# Reading a nanobody interface, one side chain at a time

The target is UPF0235 protein LBJ_1240 from Leptospira borgpetersenii serovar Hardjo-bovis: MKFTVRVKPNSKKIFFRKEEDGSVTIAVREPALEGKANEAVIETISREMKIPKRKIRIVSGEKGKKKTIEIDP

The starting binder is a nanobody of 114 residues: QVQLVESGGGLVQAGGSLRLSCAASGSISSFHNVGWYRQAPGKQRELVAAIYAKILTLYADSVKGRFTLSRDNAKNTVYLQMNSLKPEDTAVYYCNVGDDREYWGQGTQVTVSS

Modelled complex:
């Protein structure tokens, strides 16, 4: 199952917020480059949604702020 | 321990509707995640719809716009409203709740004839 995440990198505040359009905004401290923000996004989803990290994948937008997340069954 | 019992399955013509219920023997209000899976003969089980973190409801692409997942914590029940049913929706449907430990029902058969 897939959903859209908008990432705010280099944030002083870490948060997870559901938006009215059904997307999710995730703020992380890590920069957008070198995959560090992507790791932080996966960790945040795992913690906030109570899902093992192994079930969470970024399937598009790996280098962008707008990412498509897939959750495995 | 929580026991789950699905009901509401059956035989229905294509284009029809069914409402599945999943009654829990205990409180489900504390569980962050609830959902429905289905398994057709000879296929792997697939996730149909889930509520994550109590607030994020997601659907498989094949059922978006036709199925609606809801939970009623006061009744300890999870529902799946299935509209515009297709023969491809034929499967055993399983209710699932849980965070660290998952609980599953025994399933209810849905058969959609053309």
């Amino acid at each position: 199952m897939k959903f859209t995440v908008r990432v705010k990198p280099n944030s002083k505040k870490i948060f997870f917020r559901k938006e009215e359009d059904g997307s999710v905004t995730i703020a992380v401290r890590e920069p957008a480059l070198e995959g560090k923000a992507n790791e932080a996004v996966i960790e945040t989803i795992s913690r906030e949604m109570k899902i093992p990290k192994r079930k969470i994948r970024i399937v598009s937008g790996e280098k962008g702020k707008k990412k498509t997340i897939e959750i495995d069954p | 321990q929580v026991q789950l019992v699905e009901s509401g399955g059956g035989l229905v013509q294509a284009g029809g509707s069914l409402r599945l219920s999943c009654a829990a023997s205990g409180s489900i209000s504390s569980f962050h995640n609830v959902g429905w899976y289905r398994q057709a003969p000879g296929k792997q089980r697939e996730l149909v719809a889930a509520i994550y973190a109590k607030i994020l409801t997601l659907y498989a692409d094949s059922v978006k716009g036709r199925f609606t997942l809801s939970r009623d914590n006061a009744k300890n029940t999870v529902y799946l409203q299935m509209n515009s049913l297709k023969p491809e929706d034929t499967a055993v449907y399983y209710c699932n709740v849980g965070d660290d430990r998952e609980y599953w029902g025994q399933g209810t058969q849905v058969t959609v004839s053309s």

The target's site combines strand residues (Met1, Phe3, Phe16, Arg17, Lys18, Val24, Ile71), helical Glu48 and Met49, and loop residues Lys50, Ile51 and Pro73. The nanobody initially meets it with His32 and Asn33 in CDR1, Tyr52, Ala53, Ile55, Leu56 and Leu58 in CDR2, and framework residues Tyr37 and Leu47. Numbering is sequential, without an antibody scheme.

All structures and binding outcomes here are computed, and none has been measured. Each variant is built on and compared with the current lead, the best design so far.

## 1. What does histidine do at position 52?

Result: Y52H is predicted to weaken binding. The binder's Tyr52, in CDR2, rests against the target's Met49, Ile51 and Ile71, while the histidine variant has no reliable modelled placement. A smaller, more polar ring probably suits these greasy neighbors less well.

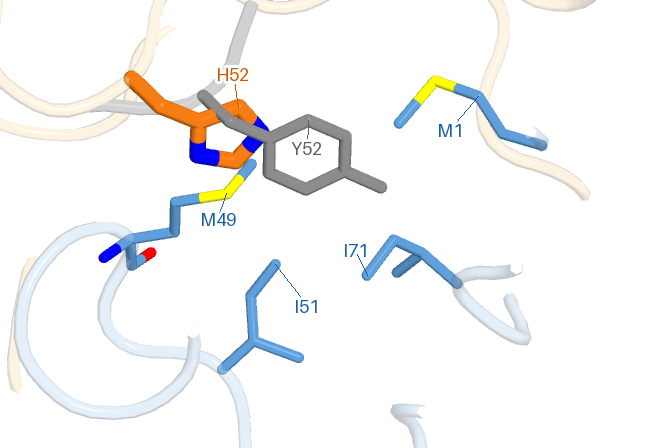
Y52H beside target Met1, Met49, Ile51 and Ile71, with the old side chain gray, the new one orange and target residues blue. Dashes in these pictures mark polar contacts in a single prediction; a bond that most other predictions lack is treated as absent in the text.

## 2. How does phenylalanine fare at position 58?

Result: L58F comes out behind in the prediction. The binder's Leu58 lies against the target's Met1 and Phe3, and the variant cannot be positioned with confidence. Both side chains are hydrophobic, so the ring's size or shape is the likelier problem.

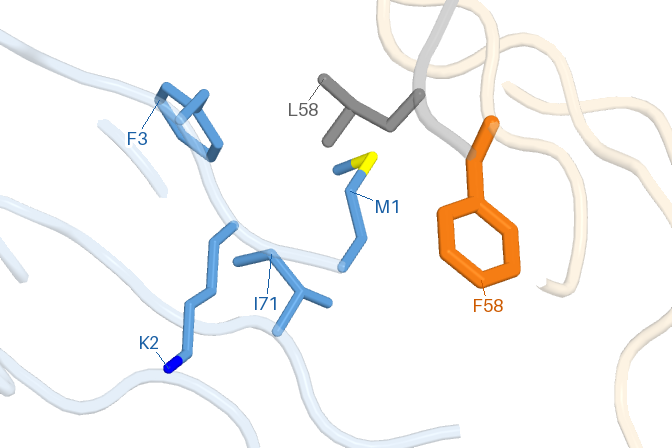
L58F with target Met1, Lys2, Phe3 and Ile71.

## 3. What about lysine at 32 with proline at 58?

Result: Predicted binding is weaker for H32K/L58P, and its docking is uncertain. Lysine puts a positive charge where the binder's His32 touched the target's Lys50. Proline removes the leucine that reached target Met1 and Phe3, and restricts the backbone. Either change could be responsible.

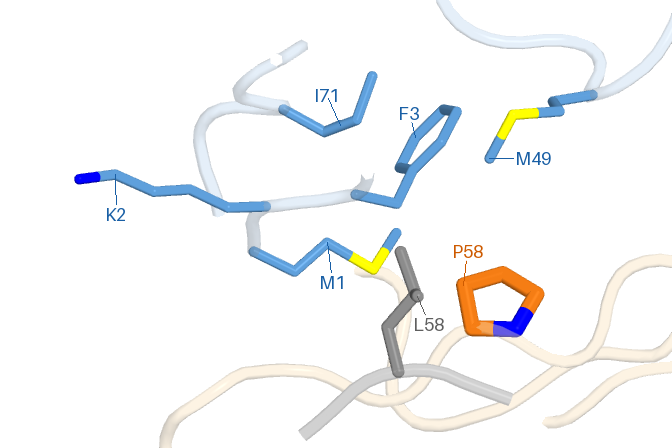
L58P with target Met1, Phe3, Met49 and Ile71.

## 4. What do isoleucine at 52 and valine at 56 do?

Result: Y52I/L56V is computed to be unfavorable, with no dependable bound arrangement. Besides losing its ring at 52, the binder shortens Leu56, which touched the target's Phe3, Lys18, Val24 and Met49. Both replacements are smaller and branch near the backbone, so they may leave gaps, though their effects cannot be separated.

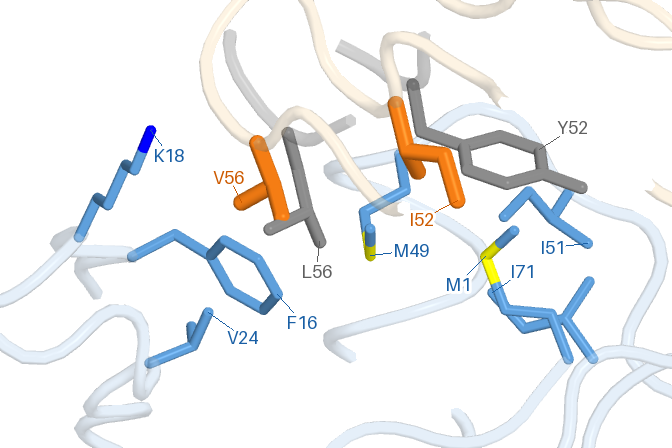
Y52I/L56V with target Lys18, Val24, Met49, Ile51 and Ile71.

## 5. How does glutamate behave at position 33?

Result: Predicted affinity is lower with N33E. The binder's Asn33 hydrogen-bonds to the backbone of target Met49 and Lys50, whereas the variant finds no convincing placement. Glutamate is longer and charged, and cannot donate a hydrogen bond as an amide can.

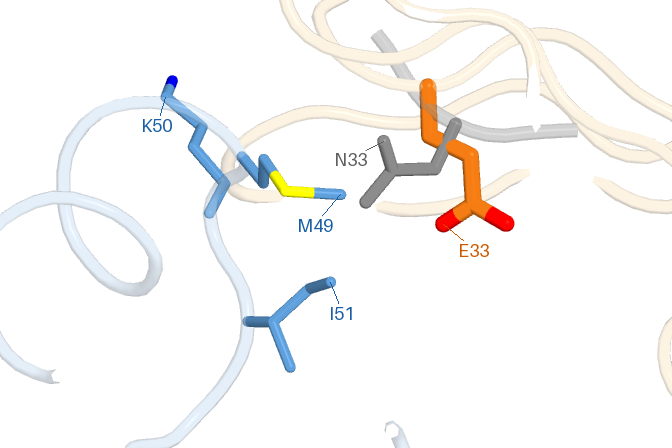
N33E with target Met49, Lys50 and Ile51.

## 6. And aspartate at position 33?

Result: N33D is predicted to weaken binding, again leaving the complex uncertain. Aspartate is nearly the size of asparagine, so length alone cannot explain both acidic variants. The target's backbone here probably needs a neutral hydrogen-bond donor, despite the positive Lys50 nearby.

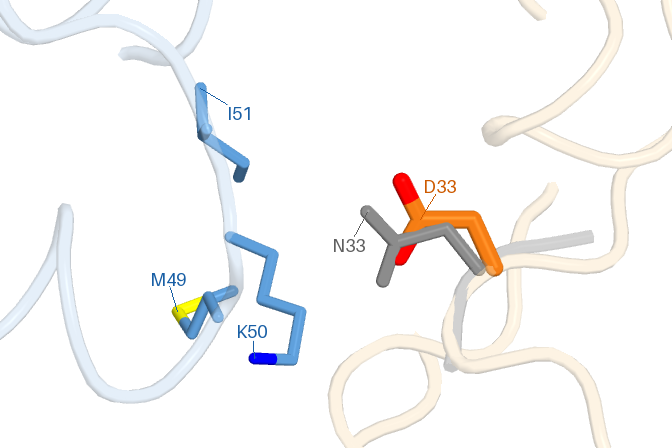
N33D with target Met49, Lys50 and Ile51.

## 7. What does phenylalanine do at position 52?

Result: Predicted binding is stronger with Y52F, which becomes the current lead. The ring keeps its contacts with target Met49, Ile51 and Ile71 and adds Met1. Removing the hydroxyl plausibly lets it settle among these nonpolar side chains without burying a polar group.

Elsewhere, binder His32 gains a hydrogen bond to the target's Glu48 backbone, and binder Asp100 forms a salt bridge with target Lys50. The binder's Asn33 loses its bond to the Lys50 backbone but keeps the one to Met49.

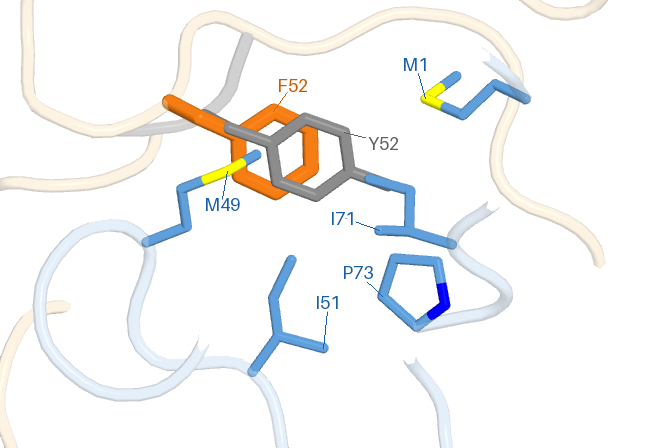
Y52F with target Met1, Met49, Ile51, Ile71 and Pro73.

## 8. How does histidine fare at position 33?

Result: N33H comes out behind the current lead in the prediction. The hydrogen bond to the target's Met49 backbone disappears, and histidine makes no lasting contact in its place. Binder Ile55 gains target Phe16, but binder His32 and Leu47 lose target Glu48 and Pro73, respectively. Histidine can donate hydrogen bonds, so asparagine's geometry probably matters too.

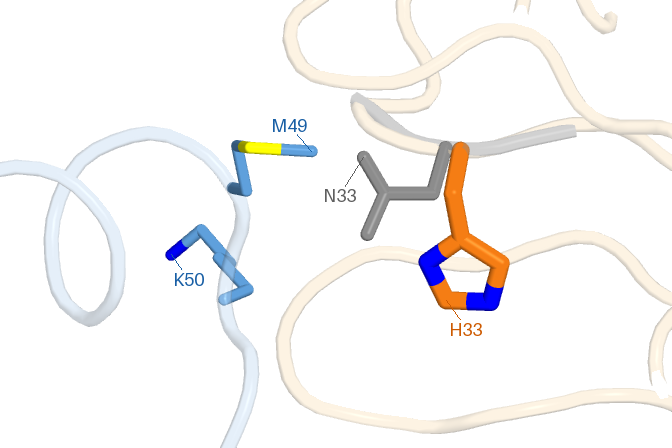
N33H with target Met49 and Lys50.

## 9. What does leucine do at position 52?

Result: F52L is computed to be unfavorable. Where phenylalanine sat firmly, leucine only grazes the target's Phe3, Met49, Ile51 and Ile71. Binder Leu56 loses target Met49, and the Asp100 salt bridge goes, although others appear, including one from binder Glu102 to target Lys55. Hydrophobicity alone seems insufficient without the ring's breadth.

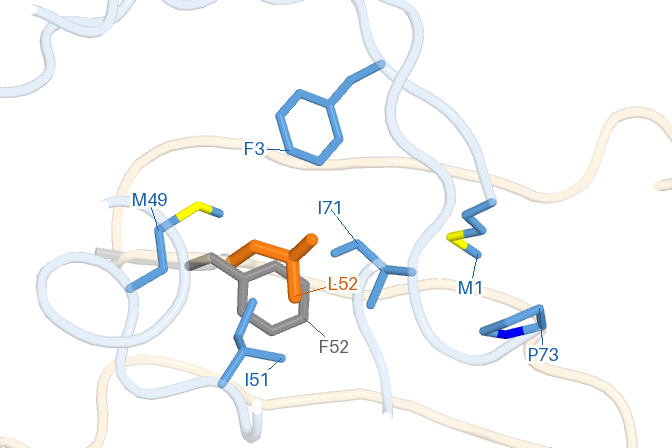
F52L with target Phe3, Met49, Ile51 and Ile71.

## 10. What about glutamate at position 58?

Result: Predicted affinity is much lower for L58E, and no trustworthy complex emerges. The replacement swaps the leucine against target Met1 and Phe3 for a charged group. Taking a carboxylate out of water to face those side chains is likely to be costly.

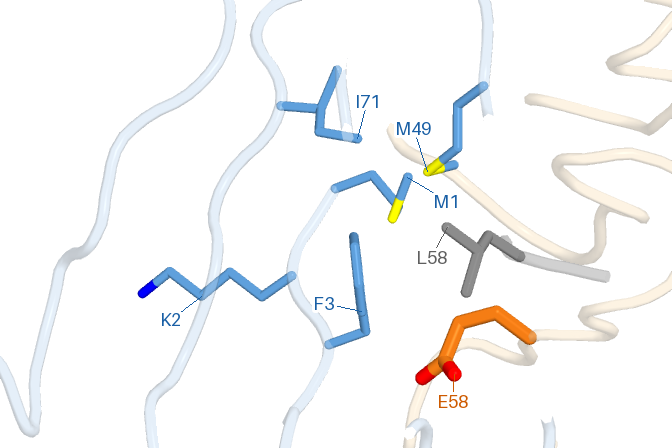
L58E with target Met1, Lys2, Phe3 and Ile71.

## 11. How does arginine behave at position 53?

Result: A53R is predicted to weaken binding greatly. In the current lead, Ala53 of CDR2 just brushes the target's Phe16 and Glu48. Arginine could in principle pair with that glutamate, yet the variant has no reliable placement. A light contact need not mean spare room, and crowding is one possible explanation.

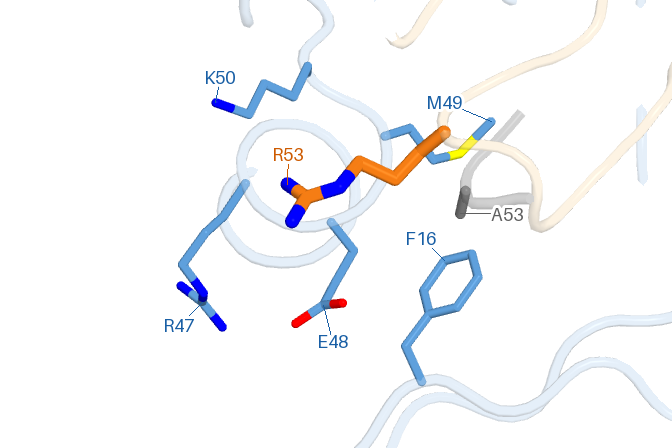
A53R with target Phe16, Arg47, Glu48 and Met49.

## 12. What do methionine at 52 and tryptophan at 59 do?

Result: F52M/Y59W falls far behind in the prediction, with its binding mode unresolved. A flexible chain replaces the binder's Phe52 ring, and a larger ring replaces Tyr59, which only skimmed target Met1. The outcome fits a preference for phenylalanine at 52, but tryptophan may share the blame.

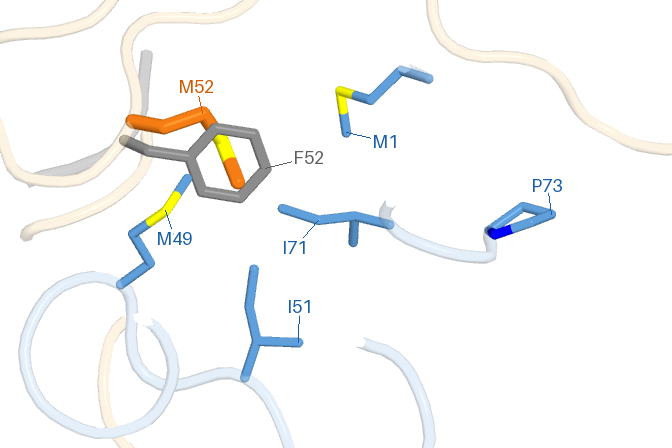
F52M with target Met1, Met49, Ile51 and Ile71.

## 13. What does lysine do at position 98?

Result: G98K is predicted to strengthen binding and is carried forward with Y52F. The binder's Gly98, in CDR3, had no persistent target contact. Lysine lies against the target's Lys50 and hydrogen-bonds to its backbone.

Two lysines might be expected to repel, but their long hydrocarbon stems can touch while the charges stay apart. Binder Ile55 also gains target Phe16 and Arg17. Together these additions apparently outweigh the loss of the salt bridge between binder Asp100 and target Lys50.

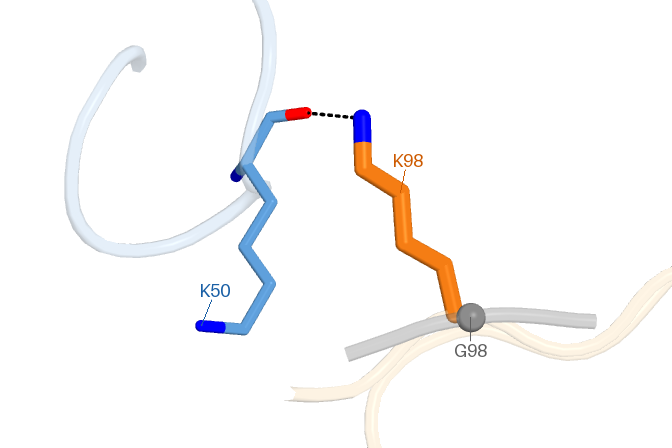
G98K with target Lys50.

## 14. How does phenylalanine at 58 fare in this background?

Result: Predicted binding is much weaker when L58F is added to the current lead. Leucine touched both Met1 and Phe3 of the target, while phenylalanine keeps only Met1. Binder Phe52 loses target Ile71 and Pro73, and binder Leu47 also loses Pro73. The bulkier ring may push this whole hydrophobic face out of register, which would fit its earlier outcome too.

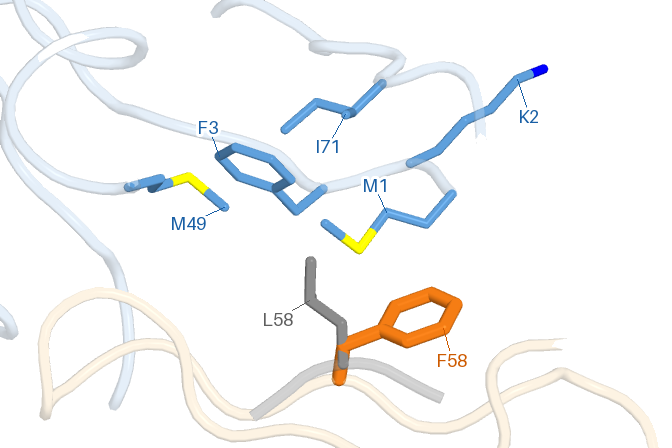
L58F with target Met1, Phe3, Met49 and Ile71.

## 15. What about phenylalanine at position 56?

Result: L56F is computed to be strongly unfavorable. The binder's Leu56 touched target Phe3, Val24 and Met49. Phenylalanine keeps Val24 but trades the other two for Phe16 and Lys18. Binder Ile55 loses target Phe16, and binder Phe52 loses target Ile71 and Pro73. The ring seems to find different partners at its neighbors' expense.

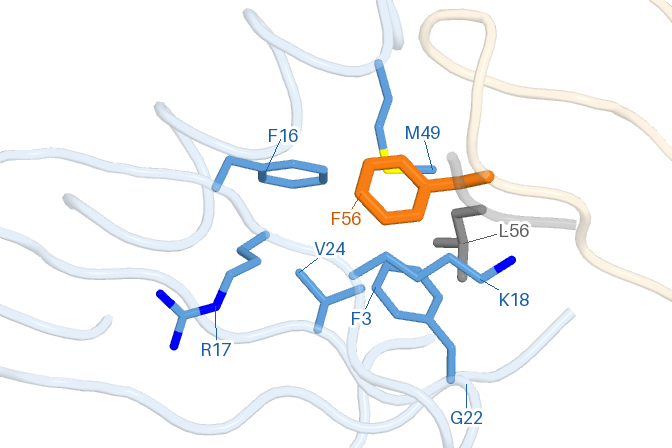
L56F with target Phe3, Phe16, Lys18, Val24 and Met49.

## 16. What do valine at 32 and arginine at 59 do?

Result: H32V/Y59R comes out ahead in the prediction, and both replacements join the current lead. Valine keeps histidine's contact with target Lys50 but gives up the hydrogen bond to the target's Glu48 backbone. Arginine, like the tyrosine before it, hardly reaches target Met1.

Binder Ala53 now rests against target Glu48, and the Asp100 salt bridge to target Lys50 returns. Binder Phe52 and Leu56 lose target Ile71 and Val24, respectively. These mixed shifts do not clearly explain the gain, and neither replacement can be credited alone.

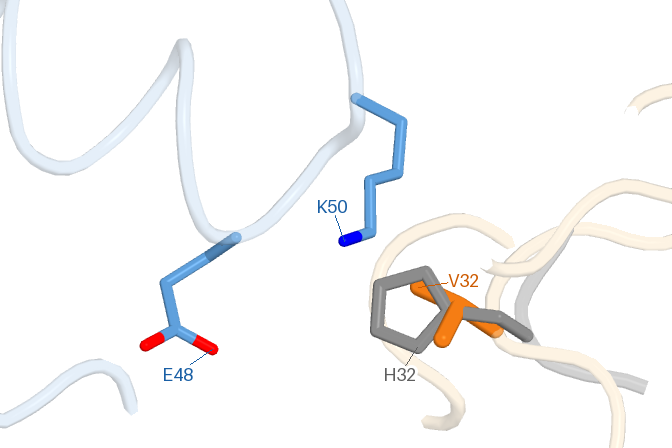
H32V with target Glu48 and Lys50.

## 17. How do serine at 52 and isoleucine at 56 fare?

Result: Predicted affinity is far lower for F52S/L56I, which cannot be docked convincingly. Small, polar serine removes the ring that lay against target Met49, Ile51 and Pro73. Isoleucine reshapes the side chain that met target Phe3 and Met49. Losing the ring is a plausible cause, though the pair leaves that unproven.

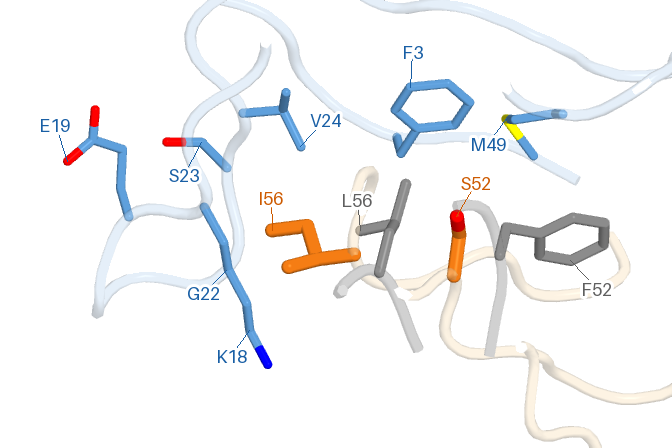
F52S/L56I with target Phe3, Lys18, Val24 and Met49.

## What this target wants from a binder

The best design is H32V/Y52F/Y59R/G98K, with a confidently modelled interface and much stronger predicted binding than the start: QVQLVESGGGLVQAGGSLRLSCAASGSISSFVNVGWYRQAPGKQRELVAAIFAKILTLRADSVKGRFTLSRDNAKNTVYLQMNSLKPEDTAVYYCNVKDDREYWGQGTQVTVSS

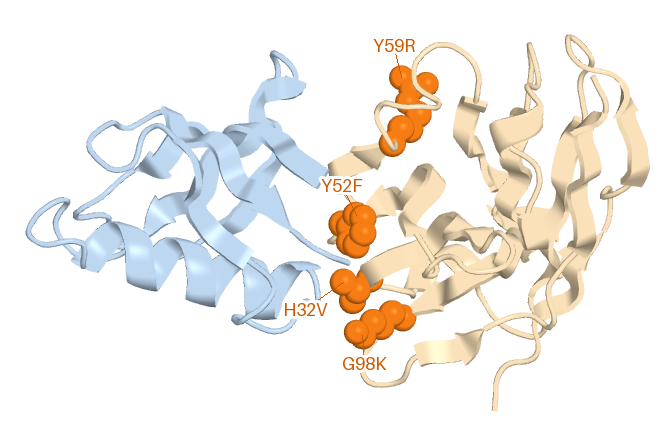
The final complex, with the target pale blue, the binder pale orange and side chains that differ from the start as orange spheres.

The predictions favor a closely fitted hydrophobic core from CDR2. Phenylalanine at 52 covers the target's Met49, Ile51 and Pro73, while leucines at 56 and 58 meet target Phe3 along with Met49 and Met1, respectively. Small Ala53 sits by target Phe16, Glu48 and Met49, and Ile55 lies along target Phe16, Arg17 and Lys18. Framework Tyr37 and Leu47 cover target Pro73, although these two and Ile55 were never varied.

Beside that core, the predictions favor asparagine at 33, bonded to the target's Met49 backbone, and lysine at 98, bonded to the target's Lys50 backbone. The binder's Val32 and Asp100 also engage Lys50, through packing and a salt bridge. Valine at 32 and arginine at 59 are supported only as a pair.

The changes to avoid, according to these predictions, are smaller or more polar substitutes for the phenylalanine at 52, phenylalanine at 56 or 58, glutamate at 58, arginine at 53, and acids or histidine at 33.